Biochemist: What is the target?

Structural biologist: It's a protein from Oceanospirillales with a high potential iron-sulfur protein family domain. The site is mostly loops, with a small helical patch.

Biochemist: Here is the target sequence: MQSRRDFLKKTAIGASLIPLATVSLADDKVVSVDEPMAKNFGYILNAADAKGEEKYQAGQKCENCVLYVEGNKGCNLFQGRQVNPEGWCRAWALKPGTTL

And the starting design, a 93-residue minibinder: QYDDEEVIRKARRLVLREMGDKEVERNYDAMVLYNKMSPETVRHFKGRGKRKERNVVLVILQRKNSKDFYLVFLLPRVENGRVVVLGYRIIAQ

Predicted starting complex, target first:
């Protein structure tokens, strides 16, 4: 748990000693809004709550973001872990070939 | 598998070339993350990323004392002992 929270800052793999225990972050599938990376990009569960964010524009949400992985609700910013389709973050960019 | 310093250098060069940000060498901190992506996701990369390639390197370039950043996704390959970028995508805020 601690390596997951503190680790996202700098080092890719870092001081992990037991690969199975540390590498099994794959089973912790859902991004928390409290994670350092999520806080850094302002990830929130409901895009409607992003009204105070300078870069937010109505209609933006994870589900229409280029980083969103259809089929499993993954996000490429978070190494494929799940985000809320109705969420938002500052890394939002429109999926190519689509419109809001 | 890939040298982090080499992939970071290539990401900064791509940002300089594509975005014109001359500060990218000195005023951005770098972090390297490794992802797996489907062929469908990488087909939108510039450079026509290979459909069979699934290992993507994400270089996050975060501007110092700012919320500005670049996400630089690289589709790398090792050729003759060096990293070659087959495809890439830059997301800027």
């Amino acid at each position: 748990m601690q390596s997951r929270r503190d680790f996202l800052k700098k080092t890719a793999i870092g001081a992990s000693l037991i690969p199975l225990a540390t590498v099994s972050l794959a089973d912790d599938k859902v991004v928390s809004v409290d994670e350092p990376m999520a806080k850094n990009f302002g990830y929130i569960l409901n895009a409607a709550d992003a009204k105070g964010e300078e870069k937010y524009q109505a209609g933006q949400k994870c589900e229409n973001c280029v980083l969103y992985v259809e089929g499993n609700k993954g996000c490429n910013l978070f190494q494929g872990r799940q985000v809320n389709p109705e969420g938002w973050c500052r890394a939002w960019a429109l999926k190519p070939g689509t419109t809001l | 598998q890939y040298d982090d310093e080499e992939v970071i250098r290539k990401a900064r060069r791509l940002v300089l070339r594509e975005m014109g940000d001359k500060e990218v060498e000195r005023n951005y901190d770098a972090m390297v993350l490794y992802n797996k992506m489907s062929p469908e996701t990488v087909r939108h990369f510039k450079g026509r990323g290979k459909r069979k390639e699934r290992n993507v390197v994400l270089v996050i370039l975060q501007r110092k004392n700012s919320k500005d950043f670049y996400l630089v996704f690289l589709l790398p390959r090792v050729e003759n002992g060096r990293v070659v970028v087959l495809g890439y995508r830059i997301i800027a805020q």

How do they meet?

Structural biologist: The binder's strands and loops lie against the target's helical Met37, Asn40 and Phe41, and against loop residues including Lys55, Leu67, Asn76, Leu77, Gln79, Arg90 and Ala91. All structures and outcomes here are computed, so experiments might tell a different story.

Biochemist: What happens with alanine in place of the binder's Phe69, which packs against the target's Phe41, Arg90 and Ala91?

Structural biologist: Predicted binding is essentially unchanged. Alanine only grazes Phe41, but the binder's Gln93 now reaches Ala91, perhaps compensating. We keep the parent sequence, our best so far, and replace it only when a mutant does better.

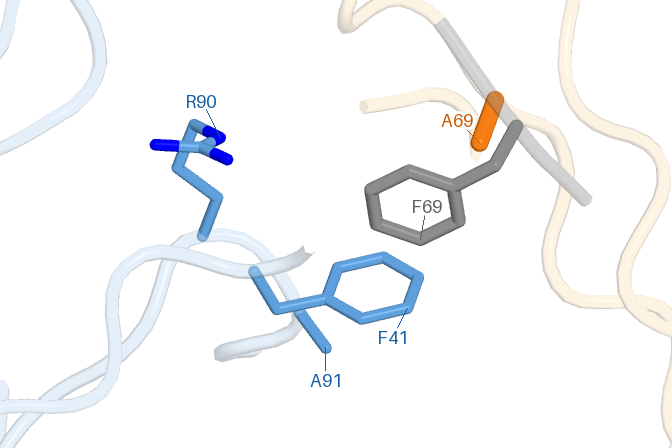
Alanine in place of Phe69, with the old side chain gray, the new one orange, and target Phe41, Arg90 and Ala91 blue. Here and below, any dashes link polar atoms that lie close in one sampled model; the description keeps to bonds found in a majority of the models.

Biochemist: Take alanine in place of Leu58 and arginine in place of Gln62. The leucine brushes target Asn76, and the glutamine hydrogen-bonds to target Asn40.

Structural biologist: Predicted affinity falls sharply. Ala58 has no lasting contact, and Arg62 rests on target Phe41 instead. Losing the hydrogen bond may matter, though either change could be responsible.

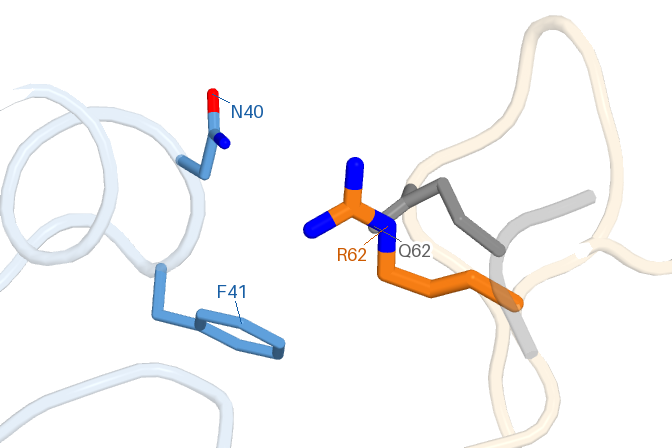
Arginine in place of Gln62, with target Asn40 and Phe41.

Biochemist: And asparagine in place of Phe69, the ring against target Phe41, Arg90 and Ala91?

Structural biologist: The calculation strongly disfavors it and finds no reliable binding arrangement. Since alanine is tolerated, the likely problem is burying a polar amide beside Phe41, more than losing the ring.

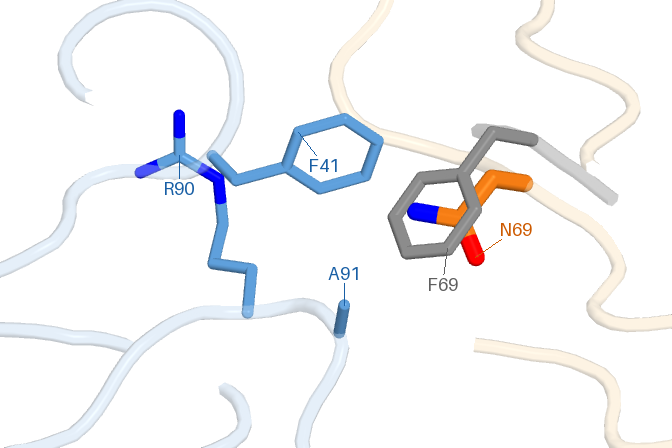
Asparagine in place of Phe69, with target Phe41, Arg90 and Ala91.

Biochemist: The binder's Met31 lies against the target's Met37. What about threonine in place of Met31?

Structural biologist: Predicted binding holds level. The contact goes and the binder shifts, so this methionine pairing seems dispensable.

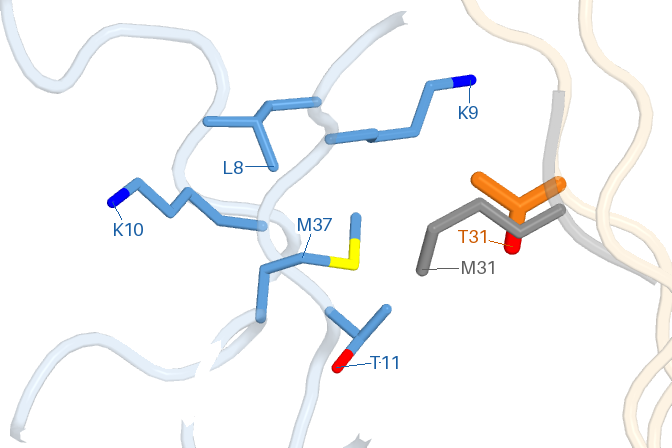
Threonine in place of Met31, with target Met37 and Leu8 through Thr11.

Biochemist: How about threonine in place of Arg89, which skims target Val66 and Pro96?

Structural biologist: It's expected neither to help nor to hurt. Threonine makes no consistent contact, suggesting those glancing touches contribute little.

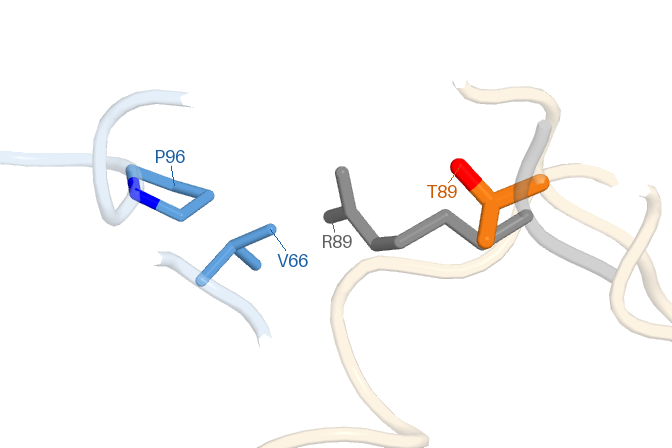
Threonine in place of Arg89, with target Val66 and Pro96.

Biochemist: Consider isoleucine in place of Tyr34, which has a backbone hydrogen bond to target Gln79, with lysine in place of His44, which grazes target Pro96.

Structural biologist: Predicted binding is reduced. Lys44 settles against Pro96, but Ile34 loses touch and the binder moves. The first strand may be disturbed, but I can't separate the changes.

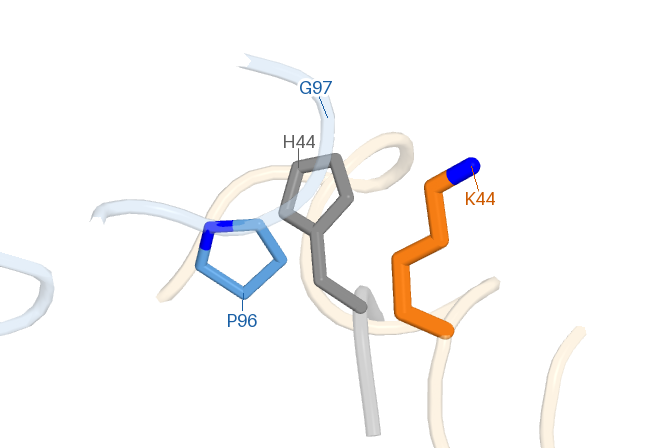
Lysine in place of His44, with target Pro96 and Gly97.

Biochemist: What of valine in place of Gln62 and arginine in place of Leu71? Those hydrogen-bond to target Asn40 and pack against target Phe41 and Leu77, respectively.

Structural biologist: The pair is predicted to diminish binding greatly, and no convincing complex emerges. Valine's side chain can't hydrogen-bond, and arginine brings charge into a greasy patch. Either could be costly.

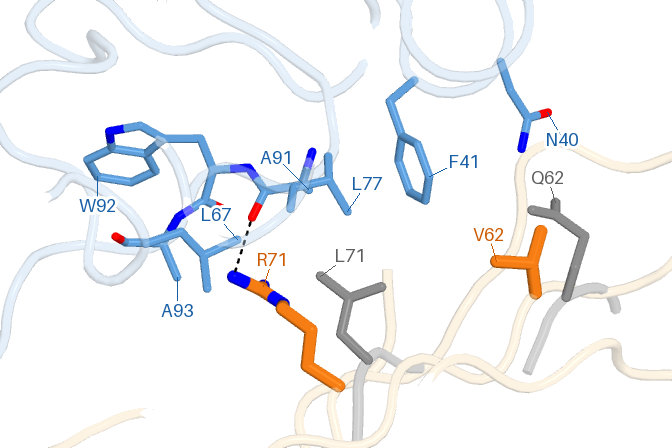
Arginine in place of Leu71 and valine in place of Gln62, with target residues including Asn40, Phe41 and Leu77.

Biochemist: And glutamate in place of Ser38, a binder loop residue with no regular target contact?

Structural biologist: Predicted affinity rises, and this mutant becomes the parent sequence. Glutamate makes no regular contact either, so the contacts don't explain the gain.

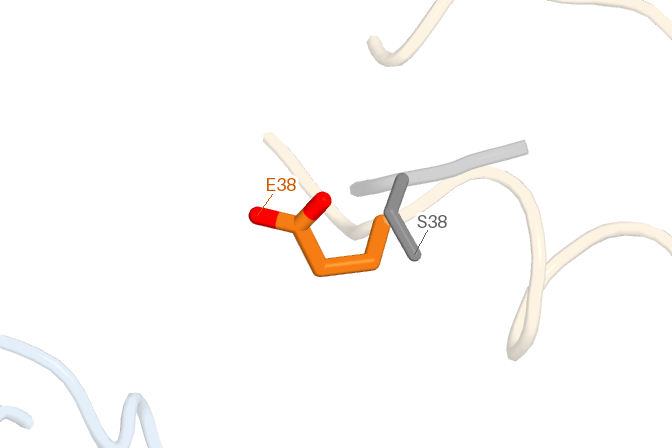
Glutamate in place of Ser38, with the old binder overlaid on the new pose and no target residue near enough to draw.

Biochemist: The binder's Leu33 nestles against target Met37, Leu77 and Gln79. What does phenylalanine in place of Leu33 do?

Structural biologist: That's expected to hurt binding. The ring keeps the same neighbors, and the binder's Met31 gains contact with target Phe41. No loss of contact accounts for it; perhaps the ring fits less comfortably than leucine.

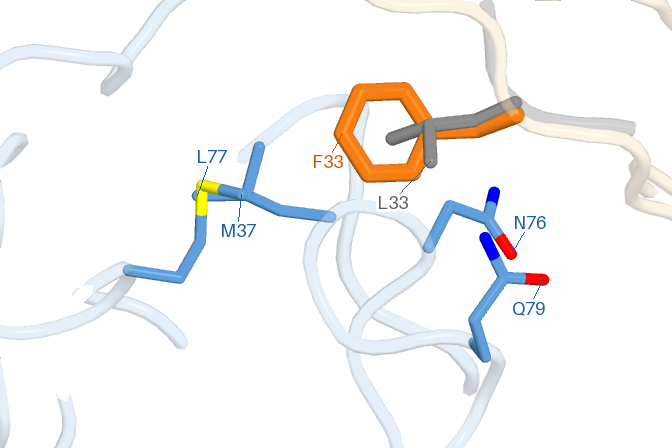
Phenylalanine in place of Leu33, with target Met37, Asn76, Leu77 and Gln79.

Biochemist: Then valine in place of that same Leu33, plus glutamate in place of Asp68, which forms a salt bridge with target Lys55?

Structural biologist: Predicted affinity falls. The shorter valine retains only Gln79, and Glu68 keeps the charge but hardly reaches Lys55. Both losses could contribute.

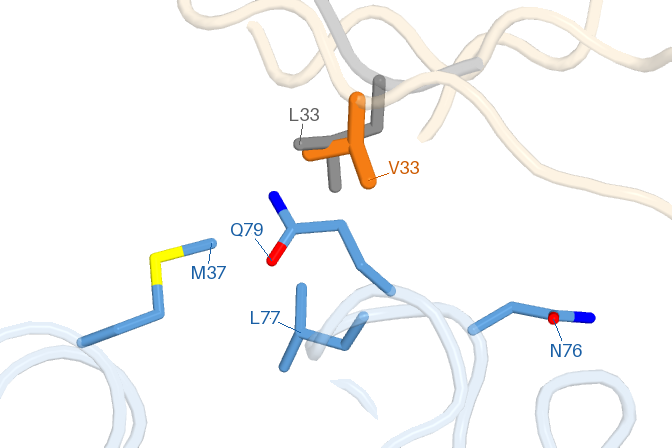
Valine in place of Leu33, with target Met37, Asn76, Leu77 and Gln79.

Biochemist: What about serine in place of Tyr34, which now just brushes target Gln79?

Structural biologist: The calculation disfavors it. Ser34 has no stable contact, although the binder's Phe73 picks up target Val66. Both mutants lacking this tyrosine fare worse, so it may support the binder's own strand.

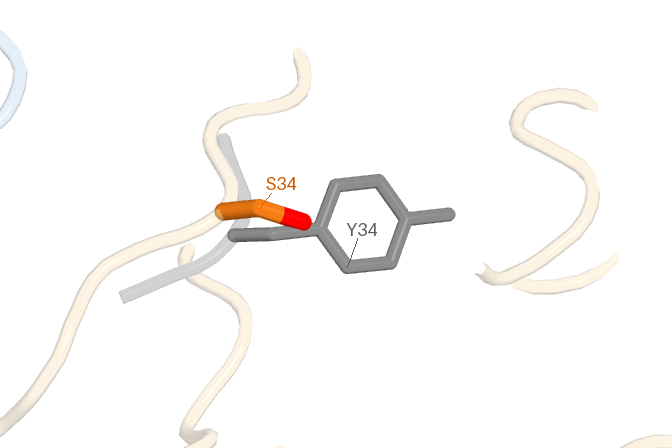
Serine in place of Tyr34, with no target residue near enough to draw.

Biochemist: And valine in place of Ile60, currently against target Phe41?

Structural biologist: Predicted binding stays about the same. Valine still reaches Phe41, so the extra carbon seems unnecessary. The parent sequence stands.

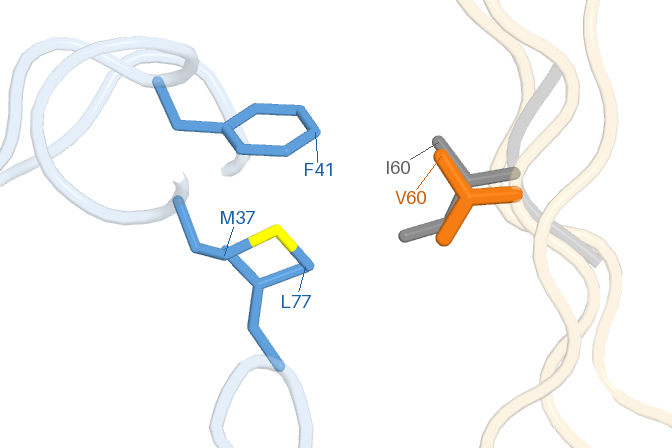
Valine in place of Ile60, with target Met37, Phe41 and Leu77.

Biochemist: How does isoleucine in place of Asn35 fare? The asparagine rests on target Asn76.

Structural biologist: It's predicted to boost binding, and joins Glu38 in the parent sequence. Ile35 still packs there, while the binder's Lys36 gains a backbone hydrogen bond to Asn76. Isoleucine branches close to the backbone and suits strands, so it may hold its neighbor in position.

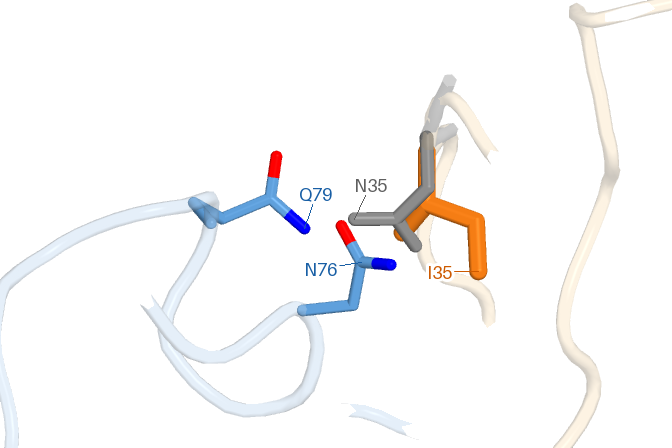
Isoleucine in place of Asn35, with target Asn76 and Gln79.

Biochemist: Suppose we put leucine in place of Ile35, against target Asn76.

Structural biologist: Predicted binding is greatly reduced. Leucine keeps the packing, but Lys36's backbone bond disappears. These side chains are isomers, so branching position probably matters more than greasiness.

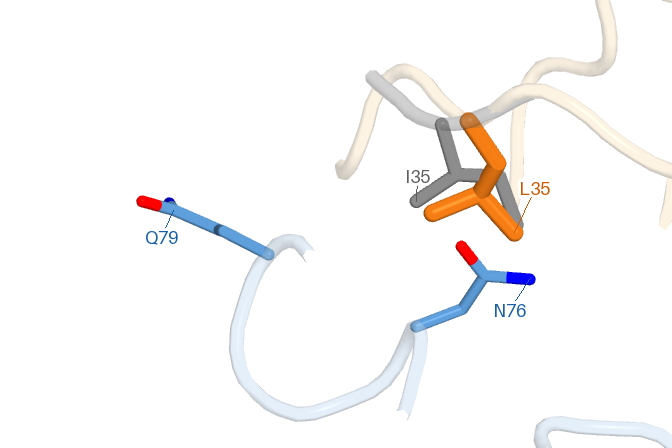
Leucine in place of Ile35, with target Asn76 and Gln79.

Biochemist: And arginine in place of Lys36, with its backbone bond to target Asn76?

Structural biologist: Predicted affinity is about level. The bond survives, plausibly because it doesn't involve the binder's side chain. Lysine stays.

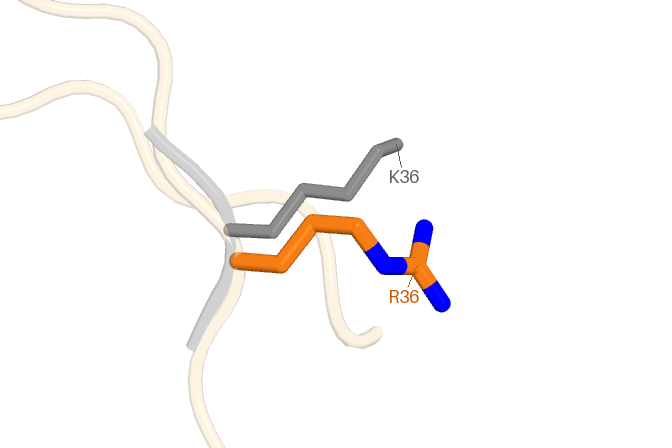
Arginine in place of Lys36, with no target residue near enough to draw.

Biochemist: Take glutamine in place of Met31, which contacts target Met37, and tyrosine in place of the binder's own Met37, which grazes target Val66 and Asn76.

Structural biologist: Together they're expected to hurt binding. Gln31 hardly touches its partner. Tyr37 hydrogen-bonds to Val66's backbone, but Lys36 loses its bond to Asn76. That may be a poor trade, though neither change is isolated.

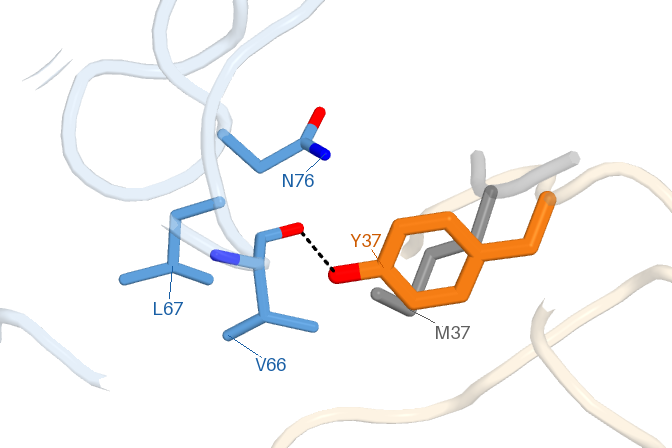
Tyrosine in place of binder Met37, with target Val66, Leu67 and Asn76.

Biochemist: What about aspartate in place of Lys67 and tyrosine in place of Gln93? The lysine lies against the target's similarly charged Arg90, and the glutamine hydrogen-bonds to target Trp92's backbone.

Structural biologist: Predicted binding is improved, and both enter the parent sequence. Asp67 only brushes Arg90. Tyr93 packs against target Arg90 and Ala91, hydrogen-bonds to Ala91's backbone, and makes a backbone hydrogen bond with target Lys55. The binder loses Asp68's salt bridge and Arg89's packing on Pro96. Relieved repulsion, the ring's new contacts, or both may outweigh that.

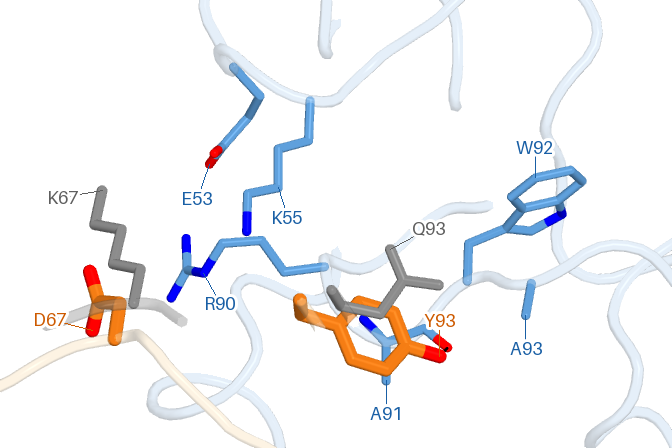
Tyrosine in place of Gln93 and aspartate in place of Lys67, with target residues including Lys55, Arg90, Ala91 and Trp92.

Biochemist: Consider methionine in place of Gln62, the partner of target Asn40, and tryptophan in place of Phe69, against target Phe41, Arg90 and Ala91.

Structural biologist: Predicted affinity falls steeply. The binder shifts, Met62 meets target Ala12, Trp69 misses Ala91, and Tyr93 loses its bond to Lys55. The larger ring may crowd the site, or the missing Asn40 bond may be to blame.

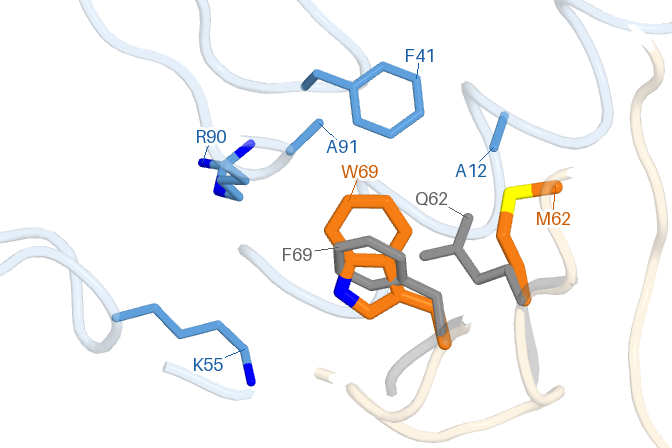
Tryptophan in place of Phe69 and methionine in place of Gln62, with the old binder overlaid on the new pose, beside target Ala12, Phe41, Lys55, Arg90 and Ala91.

Biochemist: And leucine in place of Asp67, which grazes target Arg90, with glutamine in place of Arg89, which skims target Val66, Leu94 and Pro96?

Structural biologist: Predicted binding is effectively unchanged, so the parent sequence remains. Leu67 packs against Arg90, and Gln89 loses contact. Unless the changes cancel, position 67 needn't be negative.

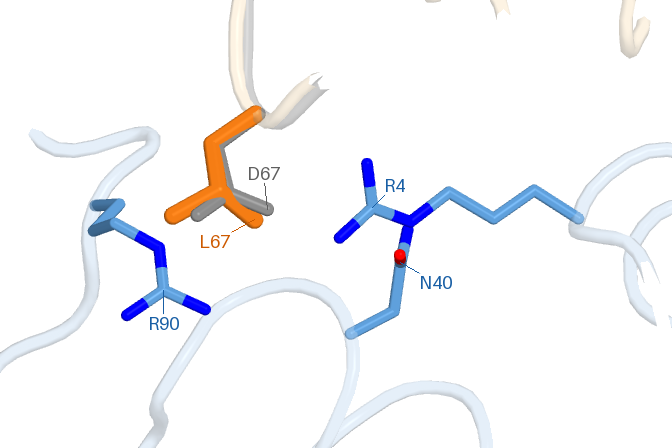
Leucine in place of Asp67, with the old binder overlaid on the new pose, beside target Arg4, Asn40 and Arg90.

Biochemist: Which design is best overall?

Structural biologist: The one carrying Ile35, Glu38, Asp67 and Tyr93. Its predicted binding is greatly improved over the start, with a confidently modelled interface. Its sequence is: QYDDEEVIRKARRLVLREMGDKEVERNYDAMVLYIKMEPETVRHFKGRGKRKERNVVLVILQRKNSDDFYLVFLLPRVENGRVVVLGYRIIAY

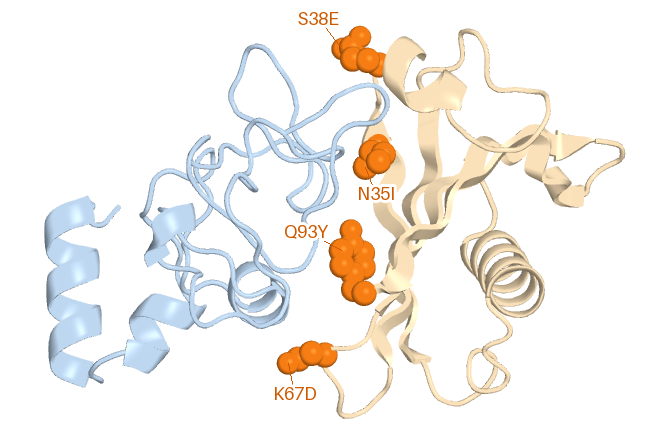
The final complex, with the target pale blue, the binder pale orange and the changed side chains as orange spheres.

Biochemist: So what does this target want from a binder?

Structural biologist: Along the binder's first strand, the predictions favor leucine at 33 against target Leu77 and Gln79, tyrosine at 34, and isoleucine at 35, with residue 36's backbone bonding to target Asn76. They also favor glutamate at 38, for unclear reasons.

Near target Phe41, they favor nonpolar side chains: isoleucine or valine at 60, phenylalanine or alanine at 69, and probably leucine at 71. Gln62 seems worth keeping for target Asn40, though it only ever changes alongside another residue. Around target Arg90 and Ala91, they favor Tyr93 combined with a negative or neutral residue at 67. The binder's Phe73 and Ile91 add packing on target Leu67 and Ala93 but are untested, while positions 31 and 89 each tolerate threonine.

The calculations argue against asparagine at 69, phenylalanine at 33, serine at 34 and leucine at 35. Less certainly, they discourage charge at 71, extra bulk at 69 and a positive side chain beside target Arg90.